The target is an AraC effector-binding domain-containing protein from Pseudomonadota.

Target sequence: MKPLIKQVTEFRVAGLAVRTKNCDEFDSSRAKIPALWGTLFATDALNSIPHQPSEPAVFGVYSGYESDASGEYDLTVGALVSAAGHEFSHVAICDGDYLVFEARGAMPAALIQTWGQVWAYFEQHPEQARCYKTDFEQYLGEQAVDVFIGIKKSA

Starting binder: KDFFLYFFLNTIGRRILNFLFEIFKKKNPDSPAIIDIAKKVVEKIESLIYKKNGGDYDFDAAYKFADEFYELAKKLEDEPGEEAMKALDKFLER

Computed backbone of the complex, before any changes:
Amino acid sequence: MKPLIKQVTEFRVAGLAVRTKNCDEFDSSRAKIPALWGTLFATDALNSIPHQPSEPAVFGVYSGYESDASGEYDLTVGALVSAAGHEFSHVAICDGDYLVFEARGAMPAALIQTWGQVWAYFEQHPEQARCYKTDFEQYLGEQAVDVFIGIKKSA
Amino acid sequence: KDFFLYFFLNTIGRRILNFLFEIFKKKNPDSPAIIDIAKKVVEKIESLIYKKNGGDYDFDAAYKFADEFYELAKKLEDEPGEEAMKALDKFLER
């Protein structure tokens, strides 16, 4: 089954961010994710982020790629915002084409399955190049997450 | 109800999946098997977090398990893919 291509206009997410790589997060002395998520929810930071729309949504944004998925990158977790600010970390989702993979059902299993589909898709379609500028997860509900993978425009 | 744990488990699940694909990519991995292992690891982590006295989460137990899983997977990097997957499955049954 072929995922849909969607044109995304630049938008901004504000929240908490960490720079990491996948292998570091399994070392309890170097893991940054528990502190990030702990701070986000212990301080109720999502409700404190200014410039949110009336119907806020949570995003997980992967950006600042050193190379590809195996290198360092930034993870920003936060909310859509209409303006830059000094408080919170900010990231802009790059304008461009994205492949959209829909995760539906009980989490985390549905999200794990969907990321597996991302891996399988790009393995089976080597002609389709990822751009590694921004990728993101849009959290639509407890059992609904859309995964957007940035791709290069066809020539 | 517990949004911290929801997002934590989602993030950990994605990272475990990507880690497994990265270390086994040269073995032309069986994607369904990788996905199944990742799901089982996260289920075990969640189980260990809820294994608590006094109502607190036990993140120390979860991270100790994750460290052991990581070290085993790294040792299996050079093993045949089918044997590596069987060894990981057996570890998860403990």

All structures and binding changes here were computed, not measured at the bench.

The first mutant, R15G with V42Q, was predicted to destabilize the complex severely relative to the starting binder, the initial reference. Binder R15 had lain against target E25 in a salt bridge, whereas glycine only grazed target F26. Q42 kept valine's contacts with target P108 and I112. Losing a side chain and putting flexible glycine in a helix probably hurt, though the two replacements were not separated.

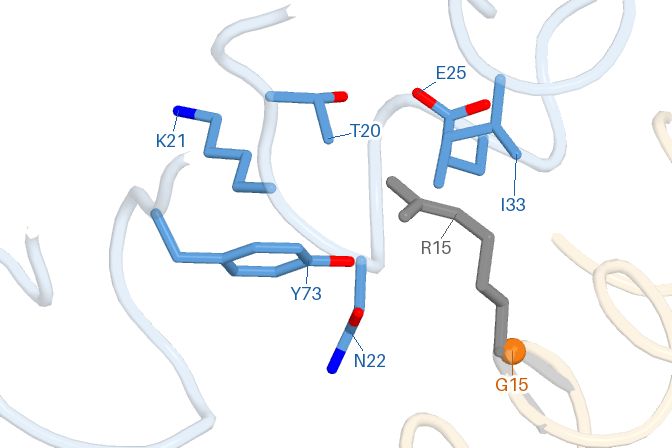
R15G near target N22, E25 and Y73, with the old side chain gray, the new one orange and target residues blue. Here and below, any dashes link polar atoms that lie close in one sampled model; a bond that most other predictions lack is treated as absent in the text.

Y6M with R14M also brought a large predicted destabilization. Binder Y6 had touched target M107, Y139 and E142 and hydrogen-bonded to the backbone of G141 and E142; methionine reached only M107. M14 still sat against target Y62 and W115 but lacked arginine's hydrogen bond to Y62. Either loss could have mattered.

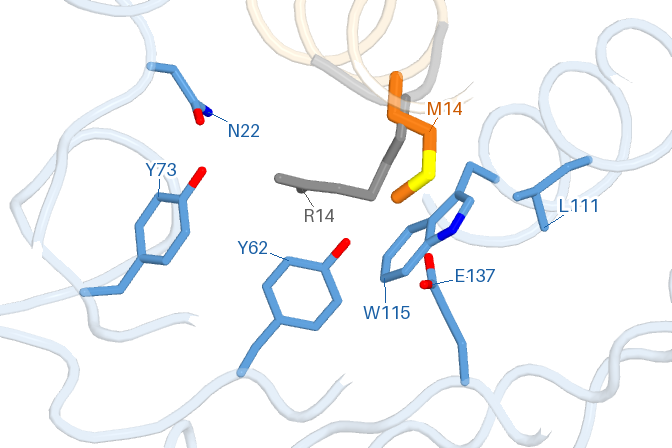
R14M near target Y62, Y73, W115 and E137.

N18A plus F19W was predicted to destabilize the complex. Alanine stayed against target W119 without asparagine's hydrogen bond, tryptophan met target F26 as phenylalanine had, and binder E22 lost target S70 and W119. Too little side chain at 18, or too much at 19, may have been responsible.

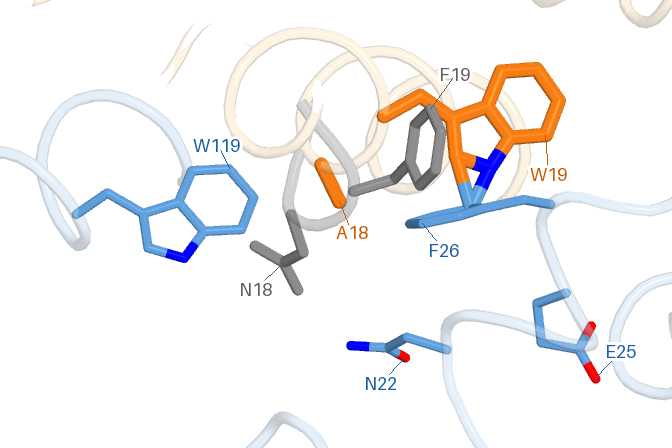
N18A and F19W with target N22, E25, F26 and W119.

F8Q with D67A left predicted stability about the same. Glutamine preserved the contact with target P34 and added a hydrogen bond to its backbone, while binder T11 lost one to target W37. Binder D67 had only brushed the target, so alanine gave up little. The starting binder remained the reference.

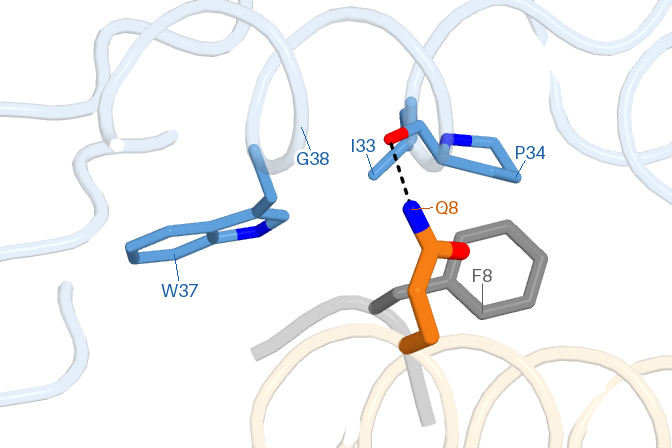
F8Q beside target I33, P34, W37 and G38.

K39M made no appreciable difference to the predicted stability and was not kept. Methionine lost lysine's hydrogen bond to target Q113 but lay against A109, I112 and Q113, suggesting that a long side chain mattered more here than a charged tip.

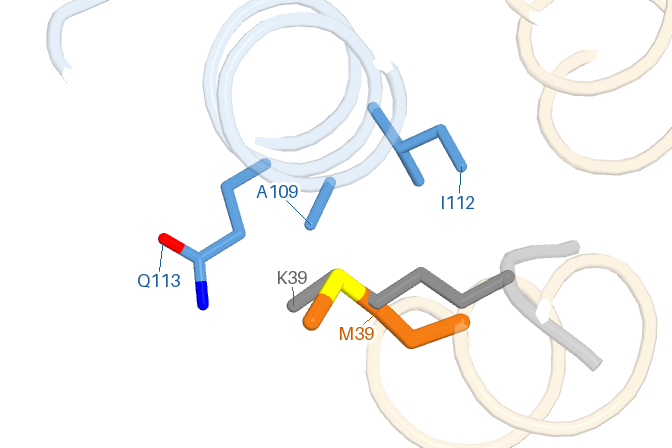
K39M with target A109, I112 and Q113.

Combining F8L and L17H was predicted to destabilize the complex drastically, and no reliable binding arrangement emerged. Binder F8 had rested on target P34, and L17 on target I112, W115 and G116. Since position 8 had accepted glutamine, polar histidine in that hydrophobic patch seemed the likelier culprit, though it was not tested alone.

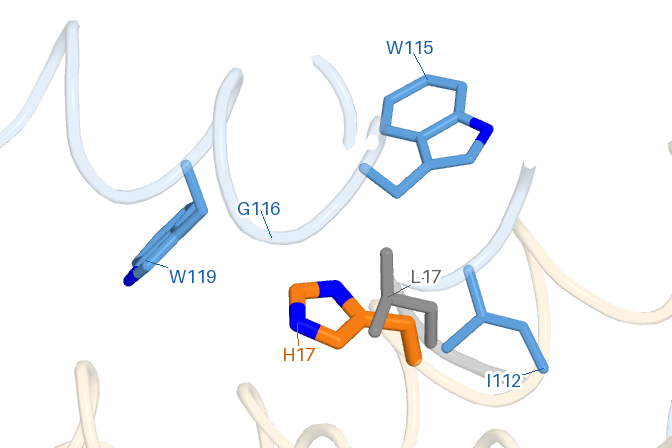
L17H with target I112, W115, G116 and W119.

N18Y with F19V was predicted to stabilize the complex. Tyrosine gave up the hydrogen bond to target W119 but spread across N22, F26 and W119, while the smaller valine still reached target F26. Broader packing at 18 plausibly outweighed the lost bond, though valine may have contributed too. This mutant became the reference.

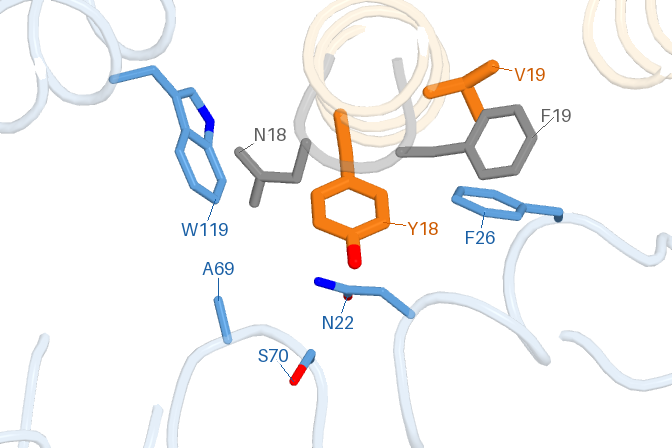
N18Y and F19V with target N22, F26, A69, S70 and W119.

F3W and D67L together gave a further predicted stabilization, and both were carried forward. The larger ring at 3 held on to target F41 and extended to E142. Leucine at 67, like aspartate, scarcely met the target. Binder F4 also gained target P34 and binder I12 gained target F26, although binder Y18 lost target W119. The contacts pointed toward tryptophan without proving its role.

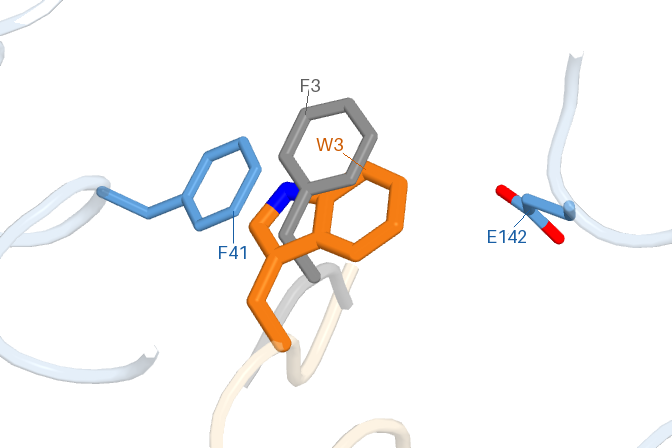
F3W beside target F41 and E142.

For I35Y with Y63K, the prediction was a sharply destabilized complex whose arrangement could not be trusted. In the reference, binder I35 lay on target Q113 and G116, and binder Y63 covered target F26, D27, S28 and A31. Tyrosine may have been too bulky at 35, or lysine a poor substitute for the broad ring at 63.

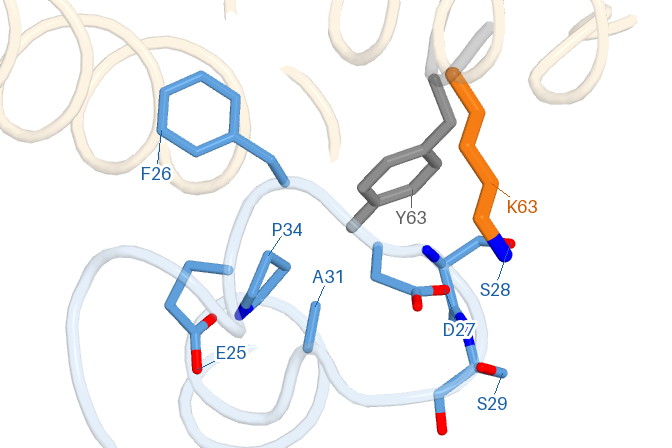
Y63K, with the mutant overlaid on the reference pose, near target F26, D27, S28 and A31.

I35F plus Y70W was likewise predicted to destabilize the complex strongly. Phenylalanine kept target G116 but lost Q113, while tryptophan retained tyrosine's contacts with target C23 and F26. Binder L17 and K39 lost target G116 and I112, respectively. Both aromatic replacements at 35 thus fit the idea of crowding against the target helix, although each came with a second change.

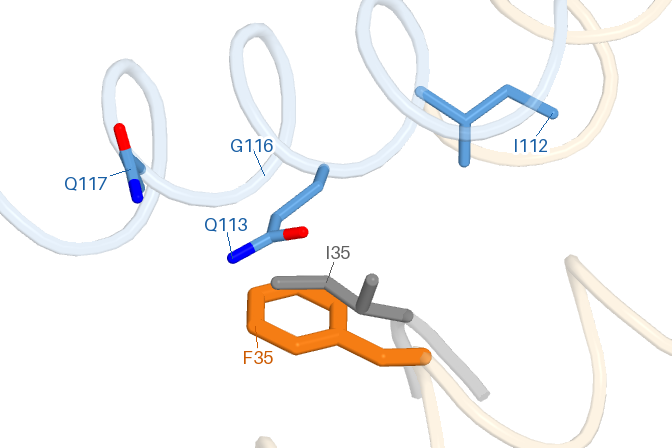
I35F with target I112, Q113, G116 and Q117.

With D89K, predicted stability was essentially unchanged, and the reference stood. Neither side chain made lasting contact with the target, which probably explains why reversing the charge mattered so little.

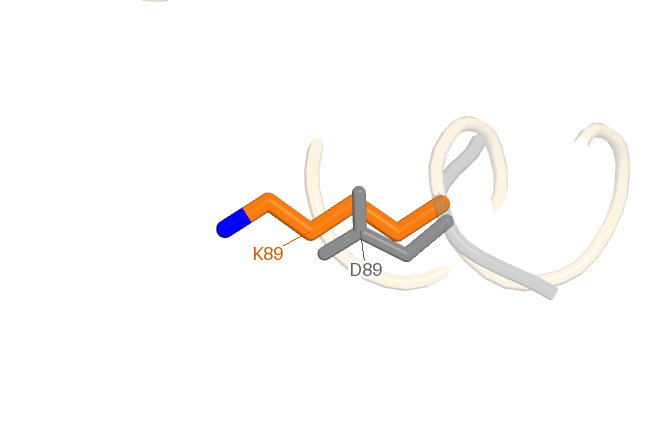
D89K, with no target residue close enough to be drawn.

N10D alone was predicted to destabilize the complex greatly. Aspartate touched target L111 just as asparagine had, but binder K1 and W3 lost target E142, and binder Y6 lost target Y139. The two side chains are nearly the same shape, so the likely cost was a negative charge against a hydrophobic surface.

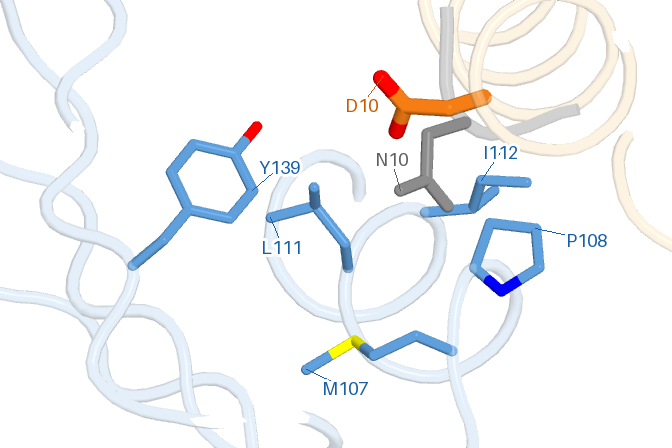
N10D among target M107, P108, L111, I112 and Y139.

The single replacement R15L was predicted to stabilize the complex and became the reference. Leucine gave up arginine's hydrogen bonds to target N22 and Y73 but kept the packing against N22, E25 and F26. Binder R14 picked up a hydrogen bond to target Y73 while losing its salt bridge to E137, and binder Y18 regained target W119. Taken with the glycine mutant, this suggested that position 15 needed helix-friendly bulk rather than charge.

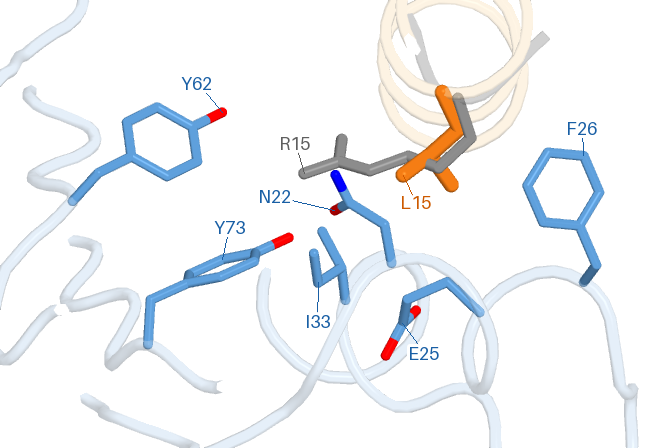
R15L with target N22, E25, F26 and Y73.

T11S with L67G neither stabilized nor destabilized the predicted complex noticeably and was not adopted. Serine, one methyl group short of threonine, only skimmed target I33 and W37, where threonine had rested on I33. Position 67 remained at the fringe of target F26. Neither contact appeared critical.

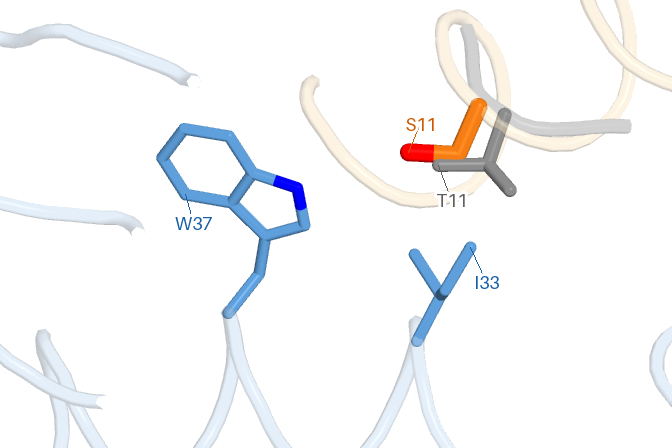
T11S beside target I33 and W37.

Pairing F4L with L67G also left predicted stability about level, so the reference was retained. Binder F4 had covered target P34 and A35, while leucine made only glancing contact with P34 and G38. Glycine at 67 again just brushed target F26. The ring at 4 seemed dispensable.

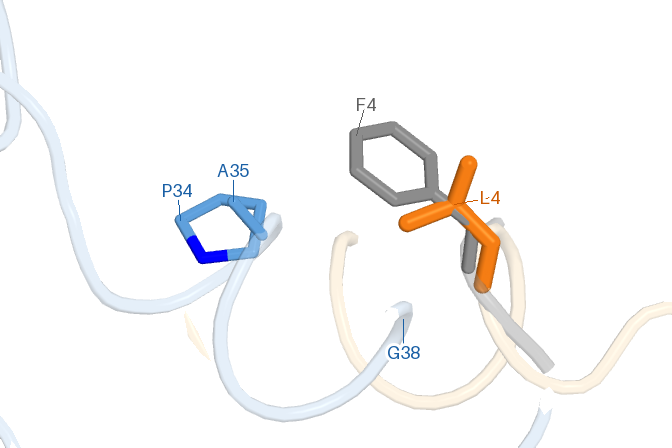
F4L with target P34, A35 and G38.

The best design overall was the R15L mutant, which carried F3W, R15L, N18Y, F19V and D67L. It was predicted to form a far more stable complex than the starting binder, with a confidently modelled interface.

Final binder: KDWFLYFFLNTIGRLILYVLFEIFKKKNPDSPAIIDIAKKVVEKIESLIYKKNGGDYDFDAAYKFALEFYELAKKLEDEPGEEAMKALDKFLER

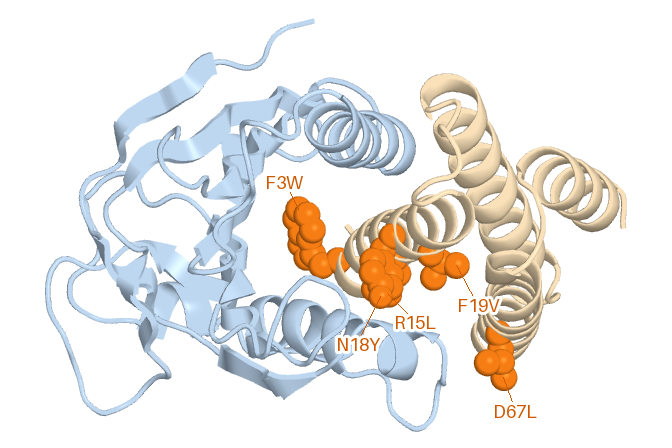
The final complex, with the target pale blue, the binder pale orange and side chains that differ from the start as orange spheres.

For this target, the predictions favored a largely hydrophobic and aromatic face on the binder's first helix: tryptophan at 3 against target F41 and E142, tyrosine at 6 against M107, Y139 and E142, leucine at 15 against N22, E25 and F26, leucine at 17 against I112 and W115, and tyrosine at 18 reaching W119, with valine beside it at 19. They also favored keeping neutral asparagine at 10, arginine at 14 for hydrogen bonds to target Y62 and Y73, isoleucine at 35, and tyrosines at 63 and 70 around target F26. Binder positions 4, 8, 11, 39, 67 and 89 tolerated the replacements in the neutral mutants.

The clearest thing to avoid was a negative charge at 10. Glycine at 15, histidine at 17, aromatic rings at 35, methionine at 6 or 14 and lysine at 63 were also disfavored, but only in paired replacements, so their individual effects remained uncertain.